# Editing an antibody Fv against a DUF1918 domain-containing protein

The target was a DUF1918 domain-containing protein from Actinomycetes.

Target sequence: MKAQPGDWLIVERGDVDHHARRGRIEEVRGPDGTPPFVVQWSDSDHTVLVAPGPDAHVLTEAEATKSR

Starting Fv, with heavy (H:) and light (L:) chains each numbered sequentially: VH: QVQLVQSGAEVKKPGASVKVSCKASGYTFTNSFINWVRQAPGQGLEWMGLIYPAYGYTNYAQKLQGRVTMTTDTSTSTAYMELRSLRSDDTAVYYCARGLYTPYSDYWGQGTLVTVSS VL: DIQMTQSPSSLSASVGDRVTITCKASQNIRNILGWYQQKPGKAPKRLIYSADYLDSGVPSRFSGSGSGTEFTLTISNLQPEDFATYYCQQVYSTDFTFGQGTKLEIK

Modelled complex:
Amino acid sequence: MKAQPGDWLIVERGDVDHHARRGRIEEVRGPDGTPPFVVQWSDSDHTVLVAPGPDAHVLTEAEATKSR
Amino acid sequence: QVQLVQSGAEVKKPGASVKVSCKASGYTFTNSFINWVRQAPGQGLEWMGLIYPAYGYTNYAQKLQGRVTMTTDTSTSTAYMELRSLRSDDTAVYYCARGLYTPYSDYWGQGTLVTVSS
Amino acid sequence: DIQMTQSPSSLSASVGDRVTITCKASQNIRNILGWYQQKPGKAPKRLIYSADYLDSGVPSRFSGSGSGTEFTLTISNLQPEDFATYYCQQVYSTDFTFGQGTKLEIK
């Protein structure tokens, strides 16, 4: 999994309350675009360092806009 | 059941190194952070650093940079913390703790007492 | 790094009381703060993450609030098992500092 700042992390079943979540990737802390990511969740003012699970994937801003 | 089982207590002299192990079970080892936290006798908690096994990402507390190394062996689901150039003020209980998806520690090991004395 | 300052350092209270413990960050950490409980000779236990999200199995008499630089842990209707030391921790920056702790003792 690789990302850039401005990409979106999509979690199909949210860790906290089992809802699907979208979060803006603000930072990439791993080398060469790899996790972990600093993510701001769109459903809250929640920003946190995330180790993405198997139910997560990355979309570019263009892909995220197009998918909806 | 999530479990983190740490290696036994150690007594070291100043200038030596110590390596504490933390064997994880009951979850997918590579999907979580492992934090290391220490507590000197009668004192508060001190975060030492973390490792993300899936990508080998490490992040160490600034005051410990250059003295600490955190590694994993994914084949045995075991995390290791090595602290070098030990001083008497490194005497503490050392904990490993899981952070599932985030660094907030949800399951903790039993702690490992490391005593540094001449 | 970010300094986390807890107050009070210790307090005495009775079963049934309501107590408030505060944690102040040296800079804005949004809501990226956890609360932990530790009893003597035991590993810490997570109570709250993200300032106000109660962990599974933690009694509802525990609550967290705050954002930015000031955060509180409130324990209502104190029970005998709540007498412990409480720590806040920020995981906002790259150096995930704890507060110095607040010891809650039975009066």
């Amino acid at each position: 999994m690789k990302a850039q700042p401005g990409d979106w992390l999509i979690v199909e079943r949210g860790d906290v309350d089992h809802h699907a979540r979208r979060g803006r990737i603000e930072e990439v802390r791993g080398p060469d675009g790899t996790p972990p990511f600093v993510v701001q969740w769109s459903d809250s003012d929640h920003t946190v360092l995330v180790a993405p699970g198997p139910d997560a994937h990355v979309l570019t801003e263009a892909e995220a806009t197009k998918s909806r | 059941q999530v479990q983190l089982v740490q290696s036994g207590a150690e007594v070291k002299k100043p200038g030596a190194s110590v390596k504490v192990s933390c064997k994880a079970s009951g979850y997918t080892f590579t999907n979580s952070f492992i934090n290391w936290v220490r507590q000197a006798p009668g004192q508060g908690l001190e975060w030492m650093g973390l490792i993300y096994p899936a990508y080998g990402y490490t992040n160490y507390a600034q005051k410990l940079q250059g003295r600490v190394t955190m590694t994993t062996d994914t084949s045995t689901s075991t995390a290791y913390m090595e602290l070098r150039s030990l001083r008497s003020d490194d005497t503490a209980v050392y904990y490993c703790a899981r952070g599932l998806y985030t660094p907030y520690s949800d399951y903790w090991g039993q702690g490992t007492l490391v005593t540094v004395s001449s | 790094d970010i300094q986390m300052t807890q107050s009070p350092s210790s307090l005495s209270a009775s079963v049934g009381d309501r107590v408030t413990i505060t944690c102040k960050a040296s800079q804005n950490i949004r809501n990226i703060l956890g609360w932990y409980q530790q009893k003597p000779g035991k590993a810490p236990k997570r109570l709250i993450y993200s300032a106000d999200y109660l962990d599974s199995g933690v009694p509802s008499r525990f609550s967290g609030s705050g954002s930015g630089t000031e955060f509180t842990l409130t324990i209502s209707n104190l029970q005998p098992e709540d007498f412990a030391t409480y720590y806040c921790q920020q995981v906002y920056s790259t150096d995930f500092t704890f507060g110095q702790g607040t010891k809650l003792e039975i009066k």

All structures and binding effects described here were predicted by computation, not measured.

## Variant 1

The edits were H:Tyr101 to Phe in CDR-H3 and L:Tyr53 to Asp in CDR-L2. H:Tyr101 lay against target Asp15 and Gly53 and shared a backbone hydrogen bond with Ala51 (unprefixed residues are the target's). L:Tyr53 had no stable contact.

The pair was predicted to be tolerated, and the starting design remained the current lead. H:Phe101 kept the bond and settled against Val11, Trp41, Val50, Ala51 and Pro52, while L:Asp53 grazed His46. Losing the hydroxyl plausibly suited that nonpolar patch, but brought no net gain.

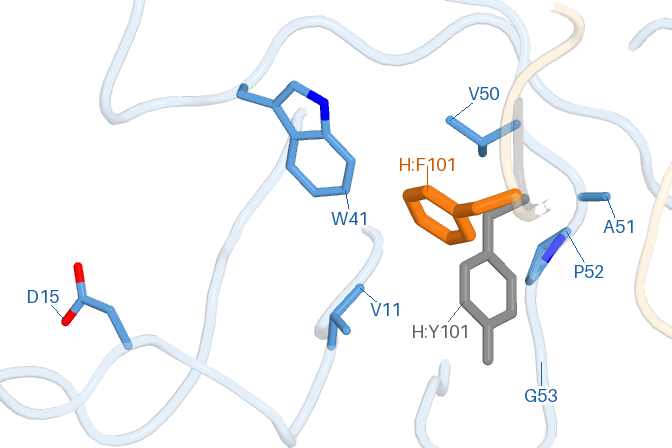
H:Tyr101 (gray) to Phe (orange), with target residues including Val11, Asp15, Trp41 and Val50 in blue. The close-ups each come from a single predicted structure, whose polar contacts are dashed; the discussion ignores those that don't recur across predictions.

## Variant 2

H:Leu100 to Phe enlarged a CDR-H3 residue that brushed Asp15, and L:Asn31 to Ser shortened a CDR-L1 residue resting on His46.

The variant came out level in the prediction and was dropped. H:Phe100 found no lasting partner and L:Ser31 hardly reached His46. New contacts from H:Tyr101 to Val50, Pro52 and Gly53 may have offset these losses.

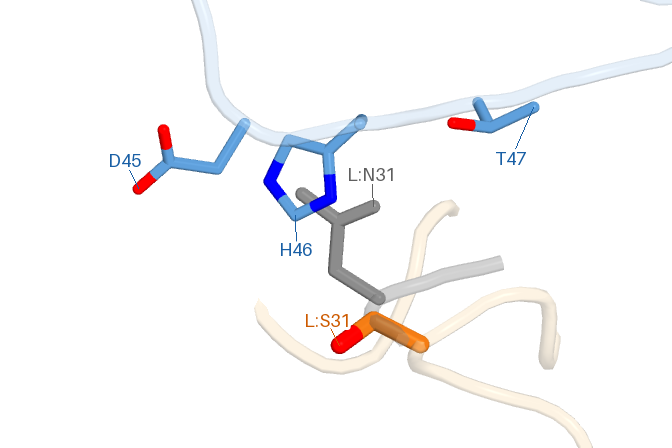
L:Asn31 to Ser beside target Asp45, His46 and Thr47.

## Variant 3

Both edits fell in CDR-H2: H:Tyr52 to Phe and H:Tyr57 to Val. H:Tyr52 covered Pro35, Pro36, Ala51 and Pro52 and hydrogen-bonded to the Pro52 backbone. H:Tyr57 leaned on Arg29 and Pro36.

This was a far poorer predicted binder, with no reliable placement on the target. The missing hydroxyl, the missing ring or both could have been responsible.

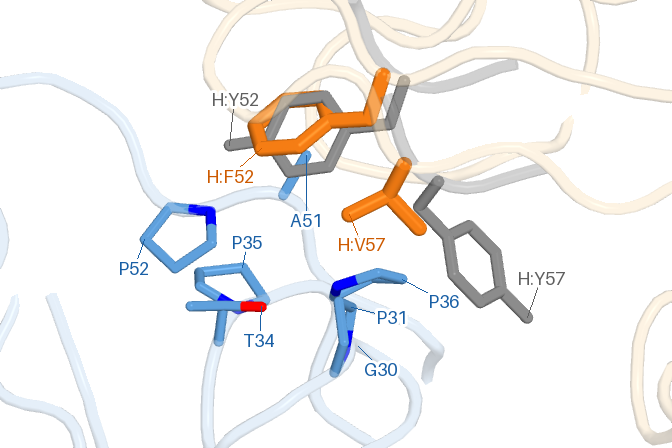
H:Tyr52 to Phe and H:Tyr57 to Val near target Pro35, Pro36 and Pro52.

## Variant 4

H:Leu100 to Glu put a charge at the position that skimmed Asp15. L:Ser50 to His enlarged a CDR-L2 residue touching His46.

The change was computed to be about neutral and was not kept. L:His50 reached Val48 as well as His46, but H:Glu100 held no contact. H:Tyr101 also left Gly53 and L:Asn31 left His46, perhaps cancelling any benefit.

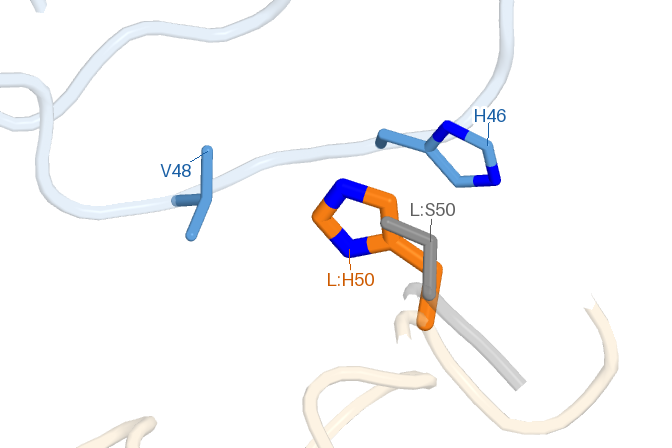
L:Ser50 to His with target His46 and Val48.

## Variant 5

H:Asn31 to Tyr in CDR-H1 was combined with H:Tyr101 to Phe and L:Tyr53 to Asp. H:Asn31 had only grazed Ala51 and Pro54. H:Tyr101 contacted Asp15, Ala51 and Gly53, and L:Tyr53 had no regular partner.

The variant came out ahead in the prediction and became the current lead. H:Tyr31 lay on Gly53 and Pro54, H:Phe101 met Trp41, Val50 and Ala51, and L:Asp53 hydrogen-bonded to His46. Unedited H:Tyr104 gained contact with Val48. Only H:Tyr31 distinguished this design from variant 1, so it made the difference in this background, probably because glycine and proline offer a good surface for a flat ring.

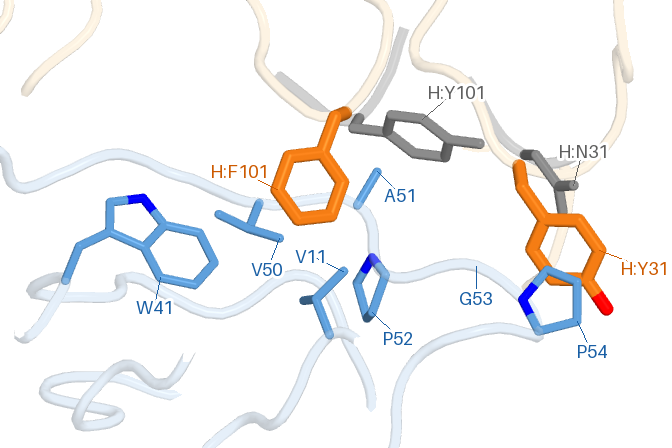
H:Tyr101 to Phe and H:Asn31 to Tyr near target Trp41, Val50, Gly53 and Pro54.

## Variant 6

The edits were H:Tyr55 to Leu in CDR-H2 and H:Tyr104 to Gln in CDR-H3. H:Tyr55 rested on Thr34 and Pro35 and hydrogen-bonded to the Met1 backbone, while H:Tyr104 touched Val48.

Together they were predicted to be severely damaging, and no trustworthy complex emerged. Leucine's inability to make that hydrogen bond may have mattered, as may the loss of either ring.

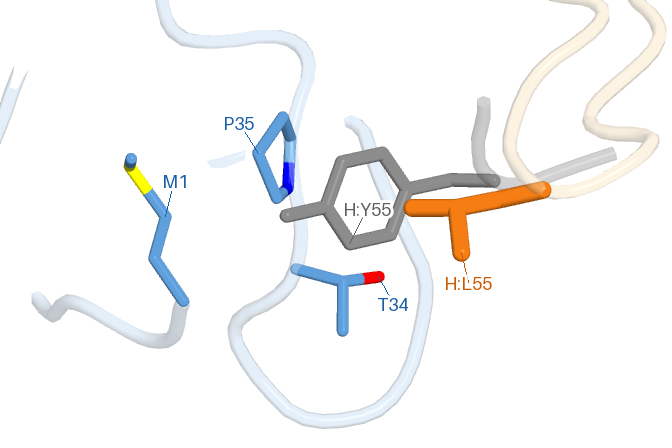
H:Tyr55 to Leu, overlaid on the earlier design's pose, with target Met1, Thr34 and Pro35.

## Variant 7

This variant carried H:Tyr31 to Arg, H:Thr102 to Asp and L:Asp52 to Phe. H:Tyr31 had covered Gly53 and Pro54, H:Thr102 in CDR-H3 touched Val48, and L:Asp52 in CDR-L2 skimmed His46.

It came out behind in the prediction. H:Arg31 kept Pro54 and formed a salt bridge with Asp55, but lost Gly53. L:Phe52 found no partner, and L:Asn31 left His46. H:Asp102 stayed against nonpolar Val48, where shielding a charge from water was probably costly.

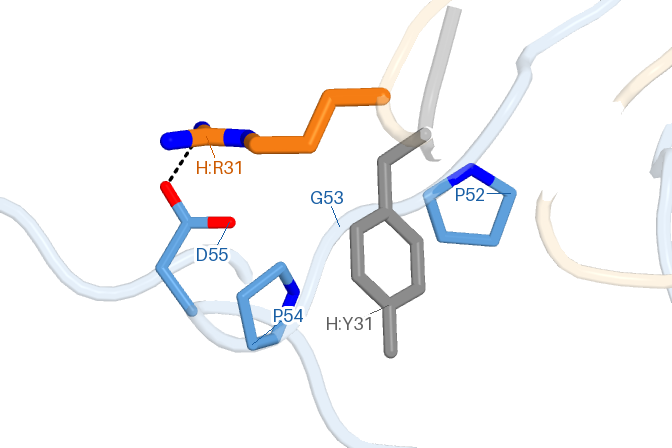
H:Tyr31 to Arg beside target Gly53, Pro54 and Asp55.

## Variant 8

H:Tyr31 to Leu replaced the ring over Gly53 and Pro54. H:Phe101 to Tyr restored a hydroxyl to the ring against Trp41, Val50 and Ala51.

The combination was computed to be unfavorable. H:Leu31 retained both contacts and L:Asn31 gained a hydrogen bond to His46. H:Tyr101 kept its backbone bond but traded the nonpolar patch for Gly53. That shift, or leucine's smaller surface, could explain the decline.

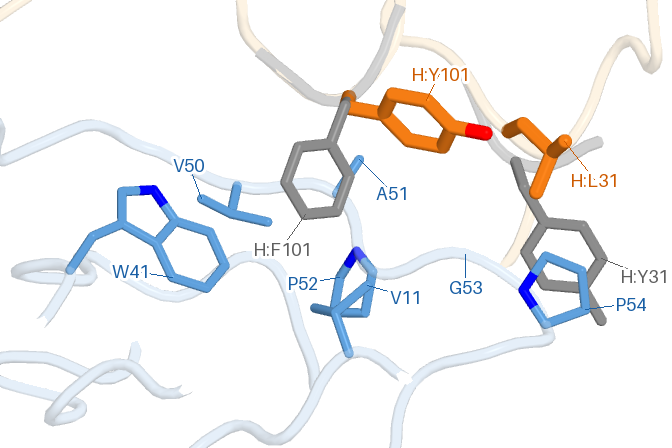
H:Phe101 to Tyr and H:Tyr31 to Leu near target Trp41, Val50, Gly53 and Pro54.

## Variant 9

Two CDR-L1 neighbors changed: L:Asn31 to Thr and L:Ile32 to Gly. They had rested on His46 and Thr47, respectively.

The result was a better predicted binder, and both edits entered the current lead. L:Thr31 lay against His46 and also hydrogen-bonded to it. L:Gly32 made no lasting contact, and H:Tyr104 lost Val48. The new bond may have helped, or glycine may have let the loop settle more comfortably.

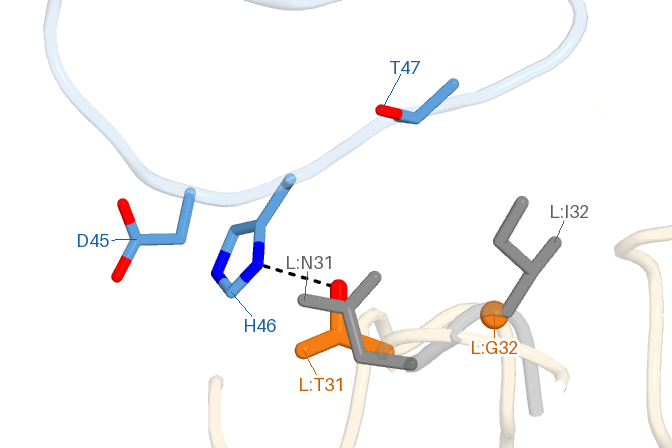
L:Asn31 to Thr and L:Ile32 to Gly beside target Asp45, His46 and Thr47.

## Variant 10

The edits were H:Phe33 to Trp, H:Tyr52 to Leu and H:Phe101 to Asp. H:Phe33 in CDR-H1 sat on Pro36, Leu49, Val50 and Ala51. H:Tyr52 spanned Pro35, Pro36, Ala51 and Pro52, and H:Phe101 occupied the Trp41 patch.

The variant fell far behind in the prediction. H:Trp33 lost Val50, H:Leu52 kept only Pro36 and Ala51, and H:Asp101 retained just its backbone bond. H:Tyr55 took over the hydrogen bond to Pro52 but left Thr34. Reduced nonpolar packing was the likely cost.

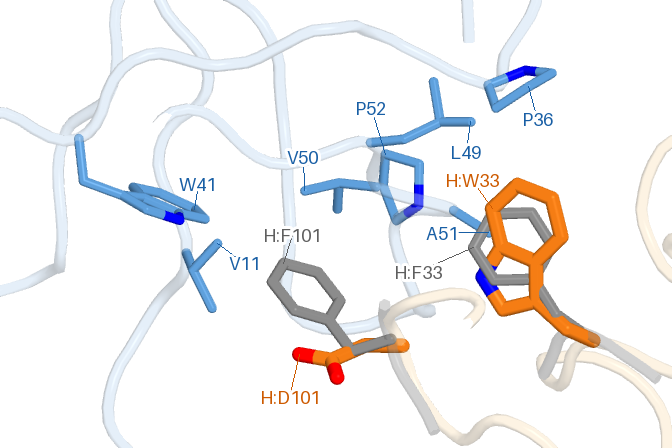
H:Phe33 to Trp and H:Phe101 to Asp near target Pro36, Trp41, Leu49 and Val50.

## Variant 11

CDR-L2 received L:Ser50 to Ala, L:Asp52 to Glu and L:Asp53 to Glu. All three old residues faced His46: the first rested on it, the second grazed it and the third hydrogen-bonded to it.

These edits were predicted to be tolerated, leaving the current lead unchanged. L:Ala50 still touched His46, but neither glutamate did, and H:Tyr104 packed against it in place of L:Thr31. The aspartate contacts therefore seemed dispensable.

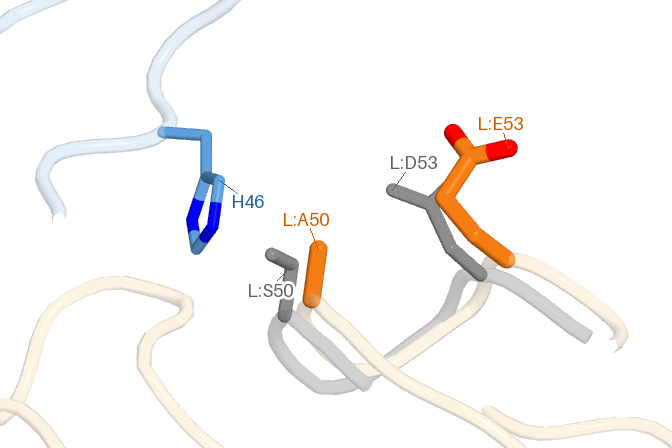
L:Ser50 to Ala and L:Asp53 to Glu around target His46.

## Variant 12

H:Leu100 to Gly removed a side chain that by now had no stable target contact. L:Ser50 to His again changed the residue lying against His46.

The pair was predicted to be advantageous and joined the current lead. L:His50 spanned His46 and Val48, and H:Gly100 just reached Ala51. The same histidine had brought no gain alongside H:Glu100 in variant 4, so glycine may have helped by relaxing CDR-H3, although other positions had also changed since then.

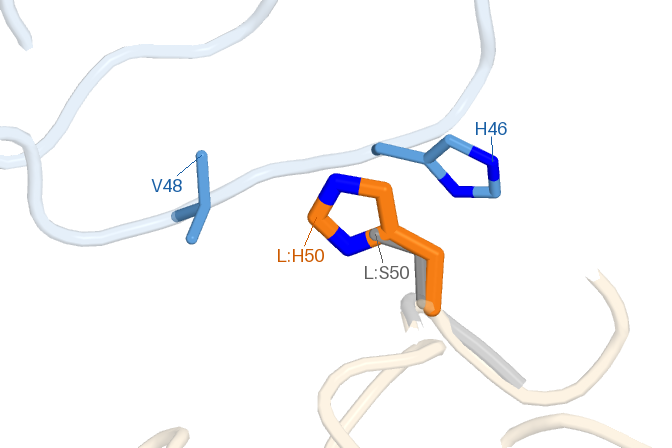
L:Ser50 to His beside target His46 and Val48.

## Variant 13

The edits were H:Tyr55 to Asn, H:Thr102 to Ser and L:Asp53 to His. H:Tyr55 had engaged Met1, Thr34 and Pro35, H:Thr102 rested on Val48, and L:Asp53 now only brushed His46.

The set was computed to be strongly unfavorable. H:Asn55 hydrogen-bonded to the Pro35 backbone but reproduced none of tyrosine's packing. H:Ser102 merely grazed Val48 and Leu49, and L:His53 had no partner. H:Tyr52 also lost Pro36, and L:Ser93 its backbone bond to Arg29. The smaller heavy-chain side chains probably loosened the fit.

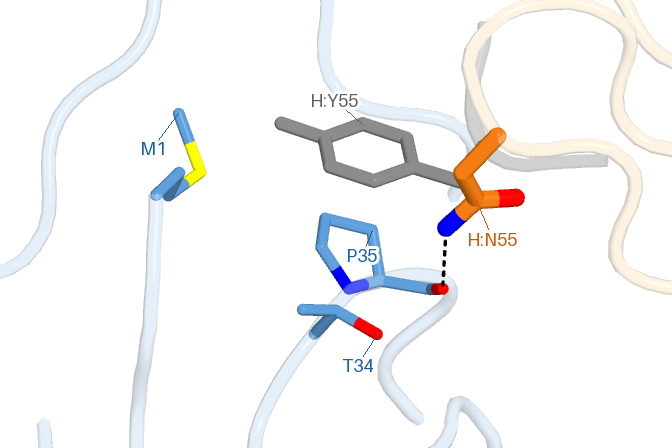
H:Tyr55 to Asn with target Met1, Thr34 and Pro35.

## Variant 14

This variant combined H:Tyr55 to Gly, H:Phe101 to Pro and H:Pro103 to Arg. The tyrosine had contacted Met1, Thr34 and Pro35, and the phenylalanine Trp41, Val50 and Ala51. H:Pro103 in CDR-H3 lay on Leu49.

It was a much poorer predicted binder, and its position on the target was uncertain. Plausible causes included the two lost rings, a charge beside Leu49, and proline's lack of a backbone NH where the loop paired with Ala51.

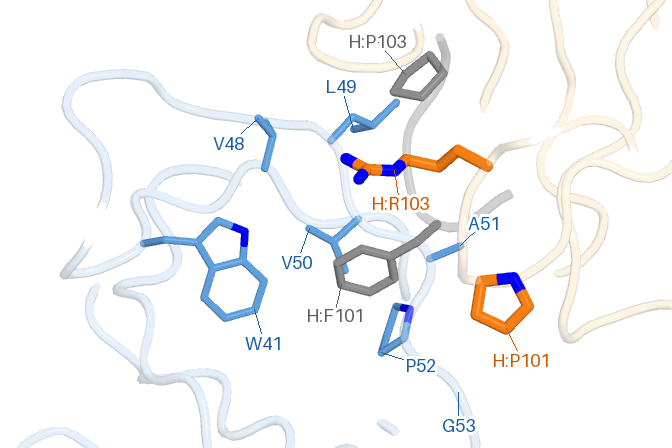
H:Phe101 to Pro and H:Pro103 to Arg near target Trp41, Leu49 and Ala51.

## Variant 15

H:Phe33 to Met replaced the ring on Pro36 and Leu49 through Ala51. H:Tyr55 to Val changed the partner of Met1, Thr34 and Pro35, and H:Pro103 to Glu changed a partner of Leu49.

The prediction put this variant far behind, without a dependable binding geometry. Methionine and valine are hydrophobic but may have been poor substitutes for flat rings, and glutamate was probably ill suited to Leu49.

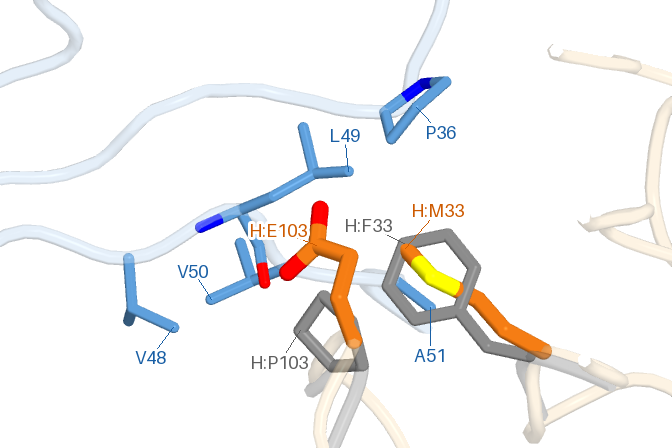
H:Phe33 to Met and H:Pro103 to Glu, overlaid on the earlier design's pose, near target Pro36 and Leu49.

## Variant 16

The edits were H:Phe33 to Pro and H:Phe101 to Ile. Both rings had touched Val50 and Ala51, the first also reaching Pro36 and Leu49 and the second Trp41.

The pair was predicted to be highly damaging, and the complex could not be modelled with confidence. Nonpolar character alone seemed insufficient, though proline might also have distorted CDR-H1.

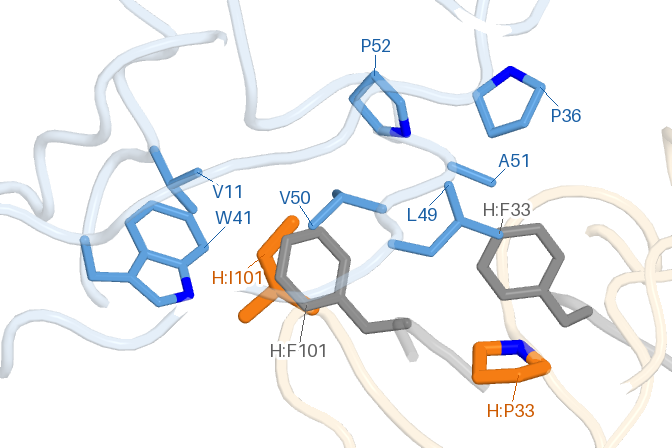
H:Phe101 to Ile and H:Phe33 to Pro near target Pro36, Trp41, Val50 and Ala51.

## Variant 17

H:Gly100 to Leu reversed an earlier edit at a residue grazing Ala51. L:Thr94 to Asp changed a CDR-L3 residue that lightly touched Arg29.

This was a poorer predicted binder than the current lead. L:Asp94 formed a salt bridge with Arg29, but L:Ser93 lost its backbone bond to that arginine, and H:Leu100 held no contact. The result fitted a preference for H:Gly100, though the exchange at Arg29 could also have been responsible.

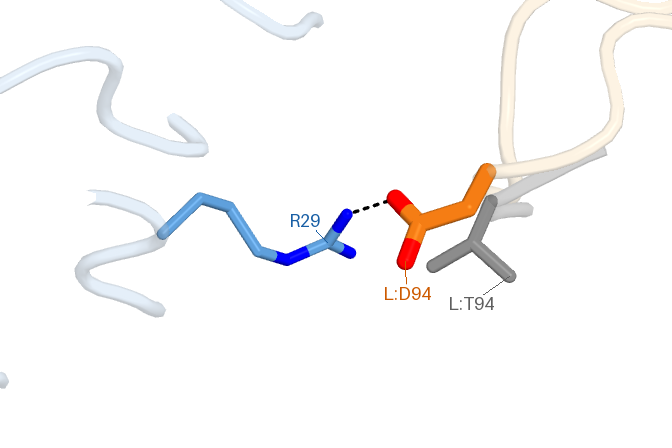
L:Thr94 to Asp beside target Arg29.

## Variant 18

H:Phe33 to Ser and H:Phe101 to His put polar residues in place of the rings that together covered Pro36, Trp41 and Leu49 through Ala51.

The edits were computed to be very unfavorable, and no convincing bound arrangement was found. Serine was probably too small, and histidine perhaps too polar, for this hydrophobic surface.

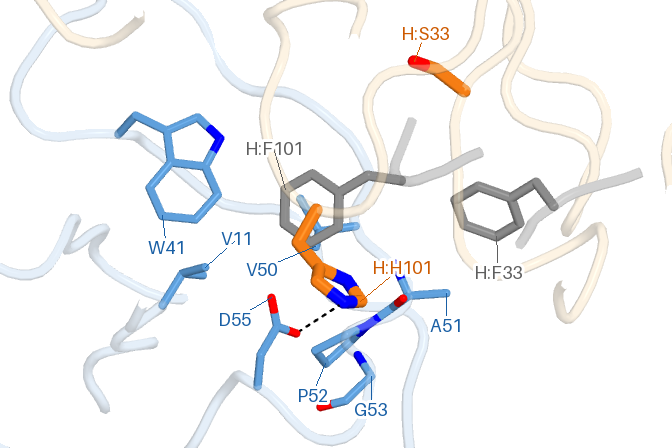
H:Phe101 to His and H:Phe33 to Ser near target Val11, Trp41, Val50 and Ala51.

## What the predictions favored

Variant 12 was the best design overall, a far better predicted binder than the start, with a confidently modelled interface. It carried H:Tyr31, H:Phe101 and L:Asp53 from variant 5, L:Thr31 and L:Gly32 from variant 9, and its own H:Gly100 and L:His50.

Final sequence: VH: QVQLVQSGAEVKKPGASVKVSCKASGYTFTYSFINWVRQAPGQGLEWMGLIYPAYGYTNYAQKLQGRVTMTTDTSTSTAYMELRSLRSDDTAVYYCARGGFTPYSDYWGQGTLVTVSS VL: DIQMTQSPSSLSASVGDRVTITCKASQNIRTGLGWYQQKPGKAPKRLIYHADDLDSGVPSRFSGSGSGTEFTLTISNLQPEDFATYYCQQVYSTDFTFGQGTKLEIK

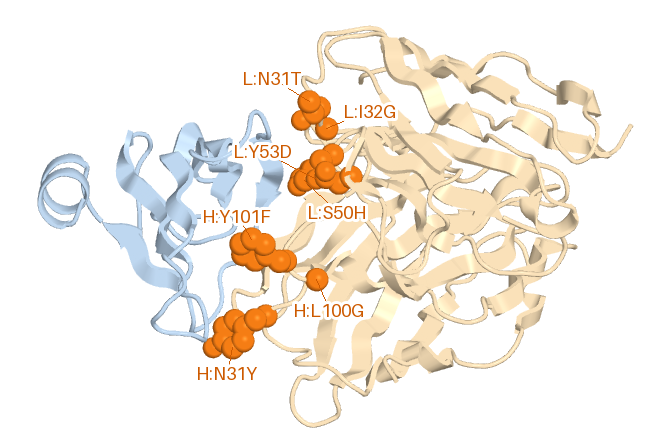
The final complex, with the target pale blue, the binder pale orange and side chains that differ from the start as orange spheres.

The predictions favored heavy-chain aromatic rings on the target's prolines and nonpolar strands: H:Phe33 on Pro36 and Leu49 through Ala51, H:Phe101 on Trp41 and Val50, H:Tyr31 on Gly53 and Pro54, and H:Tyr57 on Arg29, Gly30 and Pro36. H:Tyr52 and H:Tyr55 combined packing with hydrogen bonds to the target backbone. Compact, uncharged H:Thr102 and H:Pro103 covered Val48 and Leu49, the latter shared with L:Phe96.

The favored light chain was otherwise polar at the interface, with L:Thr31 and L:His50 at His46, the L:Ser93 backbone at Arg29, and the never-edited L:Arg30 at Glu26 and Thr47. H:Gly100 and L:Gly32 each accompanied a predicted gain, suggesting that these positions needed no bulk.

The predictions argued against placing charges on the nonpolar surface or counting on an added salt bridge to offset other losses. Above all, they favored keeping H:Phe33, H:Tyr52 and H:Tyr55: every variant that replaced one came out far behind, although always with other edits present.